# Side chains at the interface between a three-helix minibinder and a DHFR domain-containing protein

The target is a DHFR domain-containing protein from Bacteroidota.

Target sequence: MKVTLIANISANGKILLSENTRYQAPDIAMGLFMETATRAGNLVIGKKTFEMLQRVLPDVKGFFPGVELVLISSSGISNEFKVVGSAEEAISYLTEKGYTEIAVGGGTITYNAFLSKDRITDVCVNIHPVIIGDGGIWGTDHDLSMQFKLISQQSIGENIVQLHLSRS

Starting minibinder, the first baseline: SKKEEFRKRIKATLDRNLERFKRFAKKNSDKKDQLKFFYALLFNVIADEFDNGDSDEEEDEITLELALEFVSKVKEVIKSQ

Modelled complex:
């Protein structure tokens, strides 16, 4: 099972947030999530995040054609979507459904849920040419240590490097 | 004033993303690409507020109100193209 974390990060490793006033990710960096989710056929996202999106845009489910959405939350249910209480439950569910890749969307609470369980096999990141002090913090467990191989790297323009890292 | 500062921050964030969308729409006339970019912007703002930290019910409702205004403005930009 391939479990892929997808992120836009600063040069000092912070998750880029929409509220950052000094640097905004250029348009070219915004496609990585949908490309990965489409390839995997699924996307794991926070339940509160998706439900708020749905309240703001009731037809937002149609934006994810061919993508099974799995909502992660410590509690709650949904009549429409699978809700899981942990990264382990998400992986078990999607494995049993026959998926070979899982796309893990942001933000940082969801990233940390998968990182704390040592369940990430792949990391796809856009590294932006900025150092920021105020950004999403990921990989917060004291004992966390994961080592990867560089599978690919490419400049995507706008001084951004896209990396694919894998444990294999 | 805590509520006022929170509202100001979220409104500023959404206003910046509206300008990003307008700039994108001027250089990309494909409606499917515009919708994809719009959804990406909205997802990031919502995820940043609801998956990066705690918010209380009042903050959630402020974010919802302002996000709905943002959606309305983006739809107007798309229609005016």
């Amino acid at each position: 099972m391939k479990v892929t974390l997808i992120a836009n990060i600063s040069a000092n490793g912070k998750i880029l947030l929409s509220e950052n006033t000094r640097y905004q990710a250029p348009d070219i960096a915004m496609g990585l999530f949908m490309e990965t989710a489409t390839r995997a056929g699924n996307l794991v996202i926070g339940k509160k995040t998706f439900e708020m999106l749905q309240r703001v845009l009731p037809d937002v489910k149609g934006f994810f054609p061919g993508v099974e959405l799995v909502l992660i939350s410590s509690s709650g249910i949904s009549n429409e979507f699978k809700v899981v209480g942990s990264a382990e439950e998400a992986i078990s569910y999607l494995t049993e459904k026959g998926y070979t890749e899982i796309a893990v969307g942001g933000g940082t609470i969801t990233y940390n849920a998968f990182l704390s369980k040592d369940r990430i096999t792949d990391v796809c990141v856009n590294i932006h040419p900025v150092i920021i002090g105020d950004g999403g913090i990921w990989g917060t467990d004291h004992d966390l240590s994961m080592q990867f191989k560089l599978i690919s790297q490419q400049s995507i323009g706008e001084n951004i490097v896209q990396l694919h890292l894998s444990r294999s | 004033s805590k509520k006022e500062e929170f509202r100001k921050r979220i409104k500023a964030t959404l206003d910046r993303n509206l300008e990003r969308f307008k700039r994108f729409a001027k250089k990309n006339s494909d409606k499917k690409d515009q919708l994809k970019f719009f959804y990406a912007l909205l997802f990031n703002v919502i995820a940043d507020e609801f998956d990066n930290g705690d918010s209380d019910e009042e903050e959630d409702e402020i974010t919802l109100e302002l996000a709905l205004e943002f959606v309305s403005k983006v739809k107007e930009v798309i229609k005016s193209q």

The structures and the binding outcomes below were all computed; no laboratory measurement of affinity supports them, so they stand as predictions.

## Helix 2 over the target's L53–L57 stretch

The first design combined two swaps in the binder, L42F in helix 2 and E61Y in helix 3. It was predicted to bind much worse than the baseline, which was kept. In the baseline, L42 packed against the target's L53, V56 and L57, and F42 touched the same three residues. The clearer change was at position 61, where E61 had formed a salt bridge with the target's R55 and Y61 found no lasting partner. Losing that charge pair may have been part of the cost, although the two swaps were not separated.

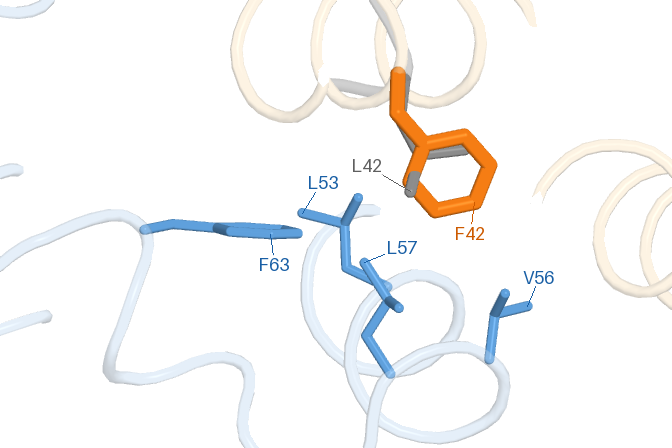
L42F in close-up, with the old side chain in gray, the new one in orange and the target's L53, V56, L57 and F63 in blue. In every panel, a dashed line is a polar contact in that particular model; some don't hold up in repeat predictions, and the text doesn't count them.

The next design placed a still larger ring at the same position, L42W, and paired it with F50L further along helix 2. By the score it was far inferior to the baseline, which stayed in place. Before the change, L42 lay on the target's L53, V56 and L57, while F50 covered K48 and M52. The model did not settle on a reliable placement for the new complex, so its contacts cannot be compared. The bulk of tryptophan may have been hard to fit where leucine had sat, but F50L could also have contributed.

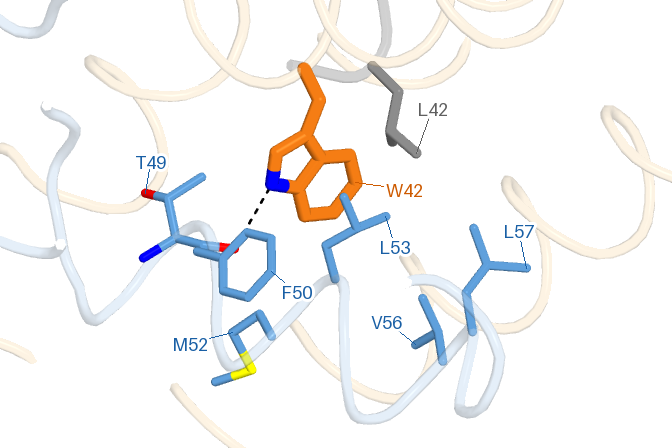
L42W in close-up, with the target's M52, L53, V56 and L57 among the residues drawn.

## Helix 1 beside the target's S18–A25 loop

Two swaps in helix 1 came next, N17H and R20K. Affinity was expected to fall sharply, and the baseline was not replaced. Binder residue 17 sat at the edge of the interface, only just reaching the target's S18 both before and after. At position 20, arginine had packed on the target's Q24 and hydrogen-bonded to the backbone of A25. Lysine kept the hydrogen bond but lost the packing. These changes are small beside so large a predicted loss, and the contacts do not fully explain it.

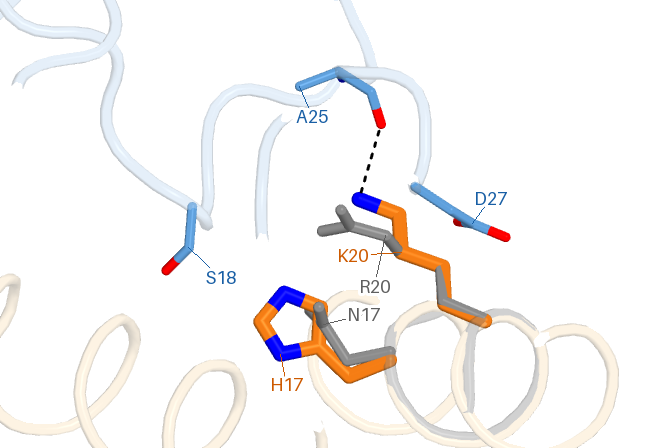
R20K and N17H in close-up, with the old binder laid onto the new pose and the target's S18, A25 and D27 drawn.

## The length of helix 2

Attention then moved to two nonpolar residues of helix 2, changed together as F37L and I46R. The pair was predicted to bind much worse than the baseline, which was retained. F37 had packed on the target's D27 and M30, and I46 on T49, M52 and L53. No trustworthy pose emerged for the variant, so the fate of these contacts is unknown. A plausible reason is that I46R put a positive charge where a nonpolar side chain had rested on M52 and L53.

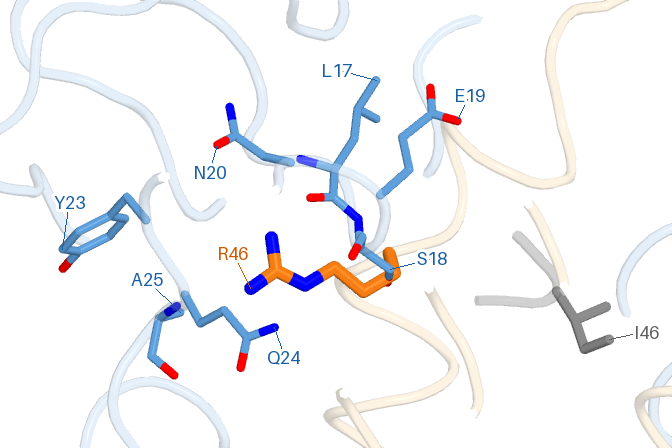
I46R in close-up, with the variant laid onto the earlier design's pose and target residues including L17, S18, E19 and Q24 drawn.

The following design joined Y39W in helix 2 to S55Q in the loop before helix 3. It was inferior by the score, by a plain margin, and the baseline stood. Y39 had packed on the target's L57 and F63; W39 kept F63 but exchanged L57 for V60 and F64. S55 had hydrogen-bonded to the target's K48, whereas Q55 made no steady contact. The missing hydrogen bond may have mattered, but the tryptophan's altered packing arrived with it and neither effect can be isolated.

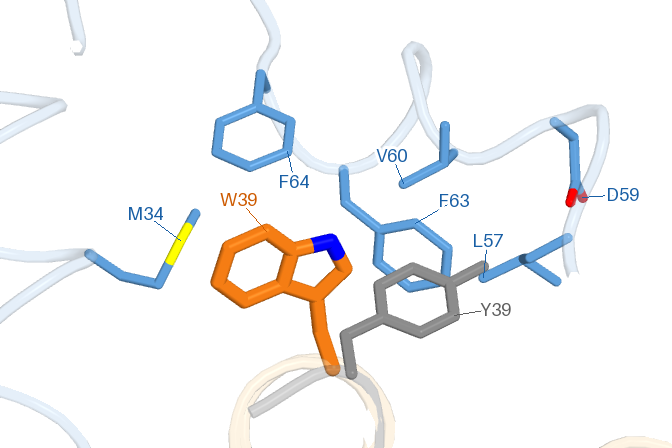
Y39W in close-up, with the target's L57, V60, F63 and F64 among the residues drawn.

Position 39 was changed again, this time as Y39L, together with F24N in helix 1. The score barely moved: the design was predicted to bind about as well as the baseline, and it was not carried forward. L39 held on to the target's F63 but gave up L57, while N24 lost the packing that F24 had made on D27. Contacts from F43, D51 and N52 also thinned out. Leucine is still nonpolar, which may be enough beside F63, though the unchanged score despite so many lost contacts remains partly unexplained.

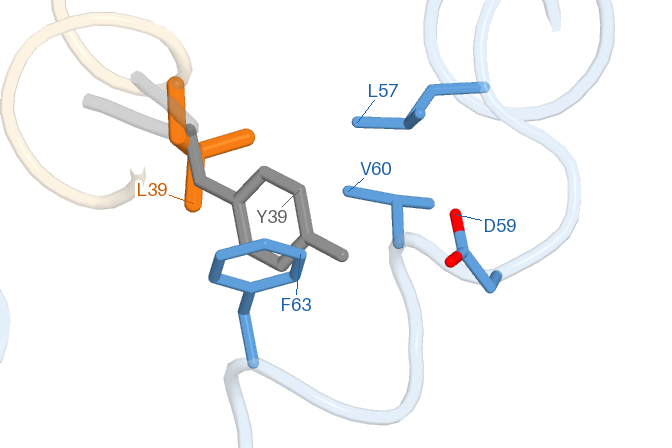
Y39L in close-up, with the target's L57, D59, V60 and F63 drawn.

Smaller side chains were tried in the next design, L41A and L42V. The prediction was again much weaker binding, and the baseline held. L41 had only grazed the target's M30, and A41 did not reach it. V42 still packed on V56 and L57 but no longer on L53. Elsewhere, L64 of the binder lost M52, and D51 lost part of its contact with the target's I109 and T110. The reduced nonpolar surface on helix 2 probably contributed, with the shares of the two swaps unresolved.

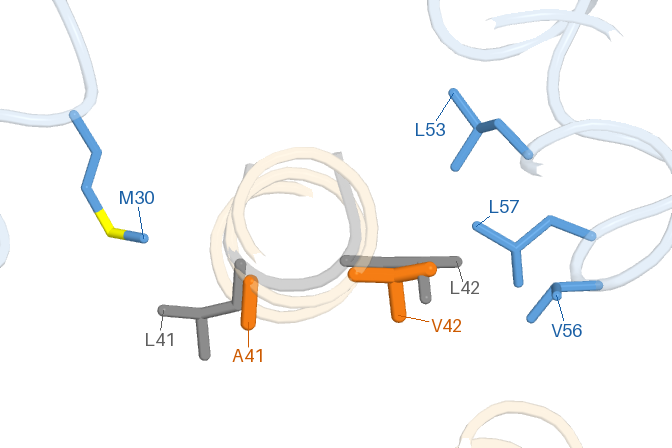
L42V and L41A in close-up, with the target's M30, L53, V56 and L57 drawn.

## Helix 3 beside the target's R55 and V56

In helix 3, the nonpolar L68 became arginine and its neighbour changed charge: L68R with E69K. This design was predicted to bind better than the baseline, by a plain margin, and it became the new baseline. L68 had packed on the target's V56. R68 kept that packing and added a hydrogen bond to the backbone of R55, although it also brought one positive charge near another. Residue 69 touched nothing on the target in either form. The likeliest reason is that arginine joined a polar contact to the old nonpolar one, but a contribution from E69K cannot be excluded.

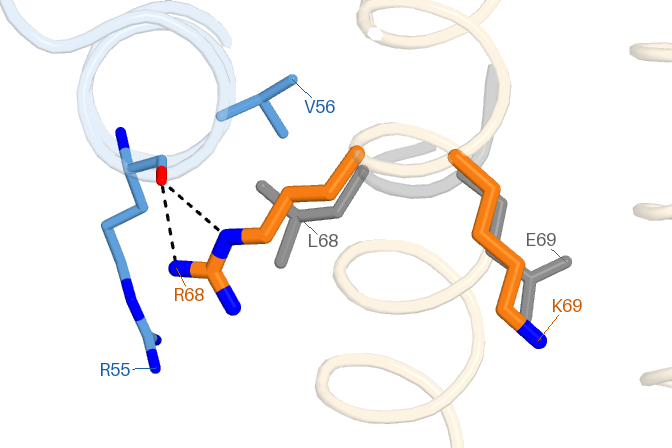
L68R and E69K in close-up, with the target's R55 and V56 drawn.

## Both ends of helix 1

With R68 and K69 now in the baseline, two arginines of helix 1 were altered as R9K and R20P. The result was far inferior by the score, and the baseline was unchanged. R9 had formed a salt bridge with the target's E19; K9 came near E19 without making one. P20 still packed on Q24 but lost the hydrogen bond to the backbone of A25. Proline is poorly suited to the middle of a helix, and that may explain much of the loss, including weaker contacts from T13, R16 and F37 of the binder.

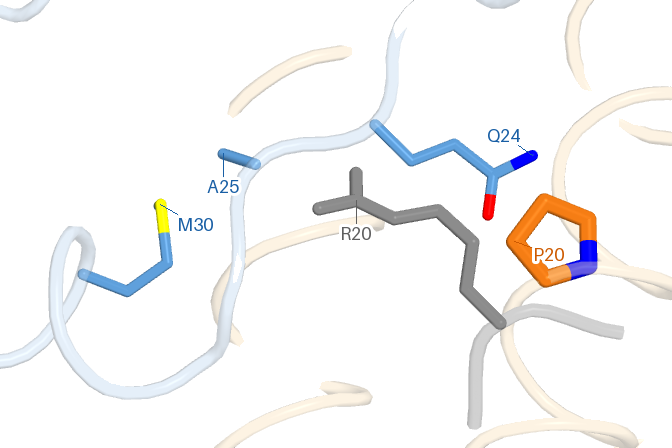
R20P in close-up, with the target's Q24, A25 and M30 drawn.

## Helix 2 against M52, F33 and M30

Two adjacent residues of helix 2 were then enlarged, I46F and A47I. The pair was expected to enhance affinity plainly, and it was carried forward as the new baseline. I46 had packed on the target's T49, M52 and L53; F46 kept M52 and L53 and exchanged T49 for V56. A47 had scarcely met T49, whereas I47 packed on F33, T49 and G106. Some contacts were lost, including that of L42 with V56. More nonpolar surface against the target probably outweighed them, though the gain belongs to the pair.

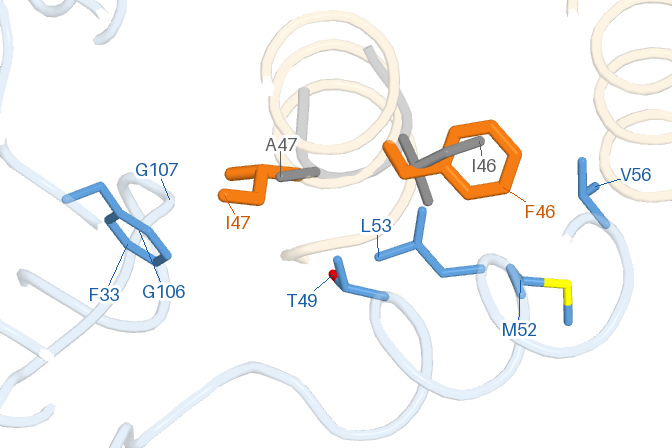
I46F and A47I in close-up, with target residues including F33, T49, M52, L53 and V56 drawn.

The design built on this baseline carried A40M in helix 2 and G53T in the following loop. It was predicted to bind about equally well, so the baseline remained. A40 already packed on the target's M30, and the longer M40 did the same. G53 had been at the margin near K48, and T53 made no steady contact. The hydrogen bond from R68 to the backbone of R55 disappeared without a visible penalty. The extra length at position 40 perhaps gained little because it reached no new target residue.

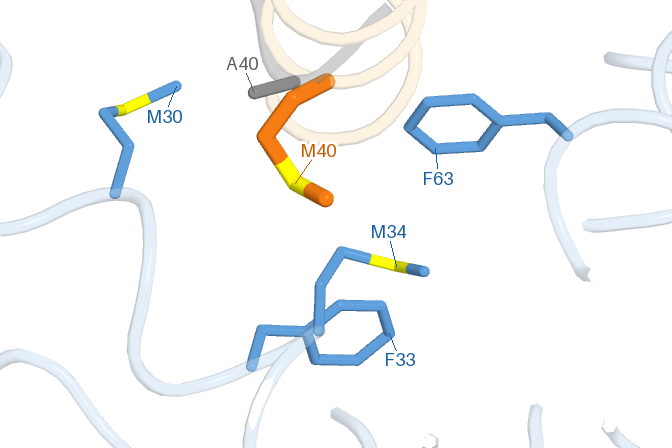
A40M in close-up, with the target's M30, F33, M34 and F63 drawn.

## The loop side of helices 1 and 2

A charge reversal in helix 1, R16E, was joined by V45H in helix 2. No real change in affinity was predicted, and the baseline was kept. R16 had hydrogen-bonded to the backbone of the target's E19 and packed on T21. E16 lost both contacts but packed on and hydrogen-bonded to Q24. Residue 45 stayed at the fringe near S18 in either form. The new polar partner may have made up for the old ones.

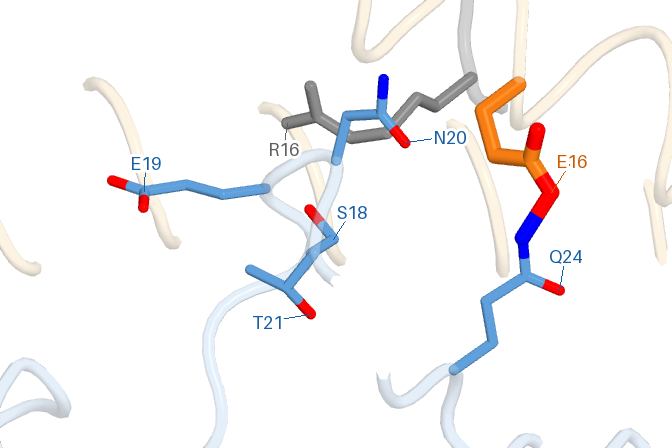
R16E in close-up, with the target's S18, E19, N20, T21 and Q24 drawn.

## The core of helix 3

The next pair was F24L in helix 1 and L64G in helix 3. It was predicted to bind worse than the baseline, which was not displaced. L24 packed on the target's D27 just as F24 had. L64, by contrast, had covered M52 and R55, and G64 only skimmed V56. The contacts of E61 and R68 with R55 vanished too. Glycine has no side chain to fill the space, which is the likelier source of the loss, though the trial did not test it alone.

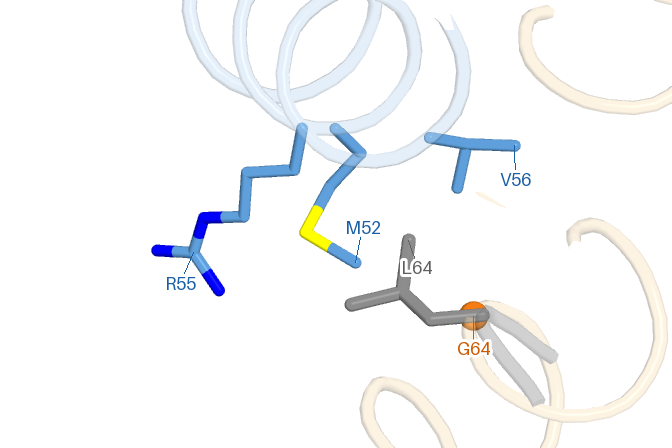
L64G in close-up, with the target's M52, R55 and V56 drawn.

## Helix 2 from end to end

Two positions on helix 2 were made larger or more nonpolar in the following design, A40F and D48I. It was inferior by the score, again plainly, and the baseline stayed. F40 packed on the target's M30, as A40 had. D48 had packed on L17 and hydrogen-bonded to both the backbone and the side chain of S18; I48 kept the packing on L17 and S18 but had no hydrogen bonds. An aliphatic side chain cannot replace those polar contacts, a probable reason for the drop, although A40F was never separated from it.

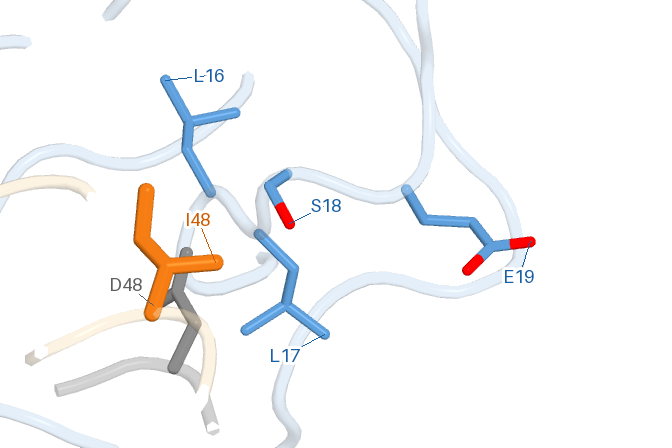
D48I in close-up, with the target's L16, L17, S18 and E19 drawn.

R16E returned in another combination, now with F37T in helix 2. The outcome was level with the baseline, and nothing was carried forward. E16 packed on the target's T21 and Q24, without the hydrogen bond that R16 had made to the backbone of E19. T37 barely met D27 and M30, on which F37 had packed. The side chain of F37 may therefore add little here, unless one swap offset the other.

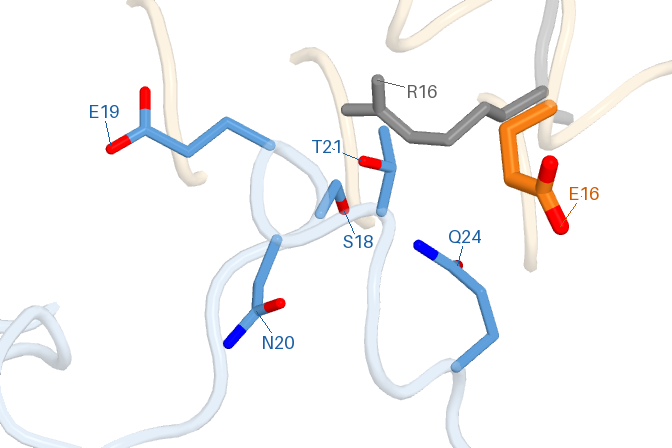
R16E in close-up, with the target's S18, E19, N20, T21 and Q24 drawn.

A further design paired R20W in helix 1 with F43E in helix 2. Affinity was expected to be greatly reduced, and the baseline was not replaced. W20 gave up the target's Q24 and A25 for packing and a hydrogen bond with D27. F43 had packed on F33, I45, L53 and F64; E43 retained only F33 and gained a hydrogen bond to N8. Placing a charged side chain in that nonpolar setting was probably costly, though R20W may have shared in the loss.

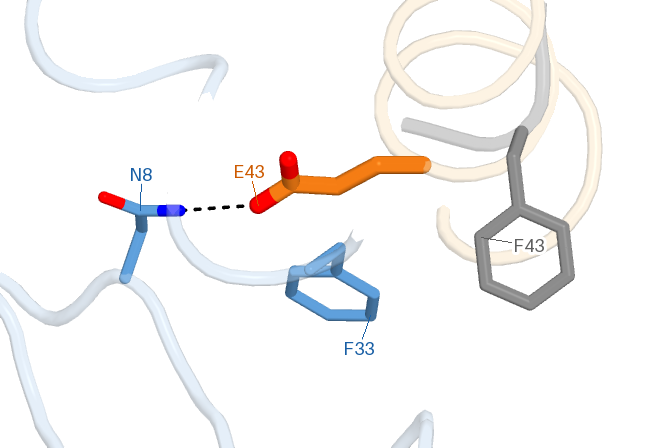
F43E in close-up, with the old binder laid onto the new pose and the target's N8 and F33 drawn.

## The overall best design

The best design was therefore the baseline carrying L68R, E69K, I46F and A47I. It was predicted to bind far better than the starting minibinder.

Final sequence: SKKEEFRKRIKATLDRNLERFKRFAKKNSDKKDQLKFFYALLFNVFIDEFDNGDSDEEEDEITLELARKFVSKVKEVIKSQ

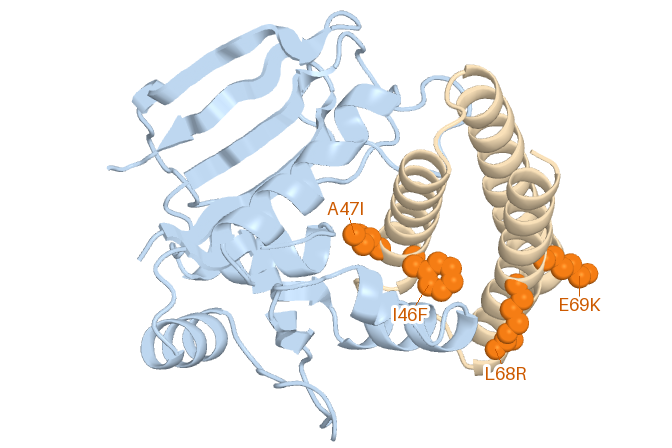
The whole final complex, with the target in pale blue, the binder in pale orange and the side chains that differ from the start shown as orange spheres.

## What this target wants from a binder

The predictions favor a nonpolar helix 2 laid across the target's M52, L53, V56 and L57. Leucine was the best residue tried at position 42: phenylalanine, tryptophan and valine all came with large predicted losses, each beside another swap. Phenylalanine at 46 and isoleucine at 47 did well as a pair, while arginine at 46 and glutamate at 43 appeared in much weaker designs. Charge is best kept out of this surface.

Around it, polar contacts seem worth matching closely. The predictions favor arginine at 20, near the target's Q24 and A25, since lysine, proline and tryptophan all appeared in far weaker designs. They also favor aspartate at 48 for the target's S18, serine at 55 for K48, glutamate at 61 for R55 and, more tentatively, arginine at 9 for E19. In helix 3, leucine at 64 is preferable to glycine, and arginine at 68 suits the space beside V56. The hydrogen bond from R68 to the backbone of R55 is less certain to matter, because it was once lost at no predicted cost.

Other positions look more forgiving. Position 16 accepted glutamate in two pairings, and leucine at 39, methionine at 40 and threonine at 37 each appeared in a design that held level. None of these was tested alone, so they suggest tolerance without proving it. What to avoid is clearer: charge in the nonpolar center, proline within helix 1, and the loss of side chains that fill space or pair with the target's polar groups.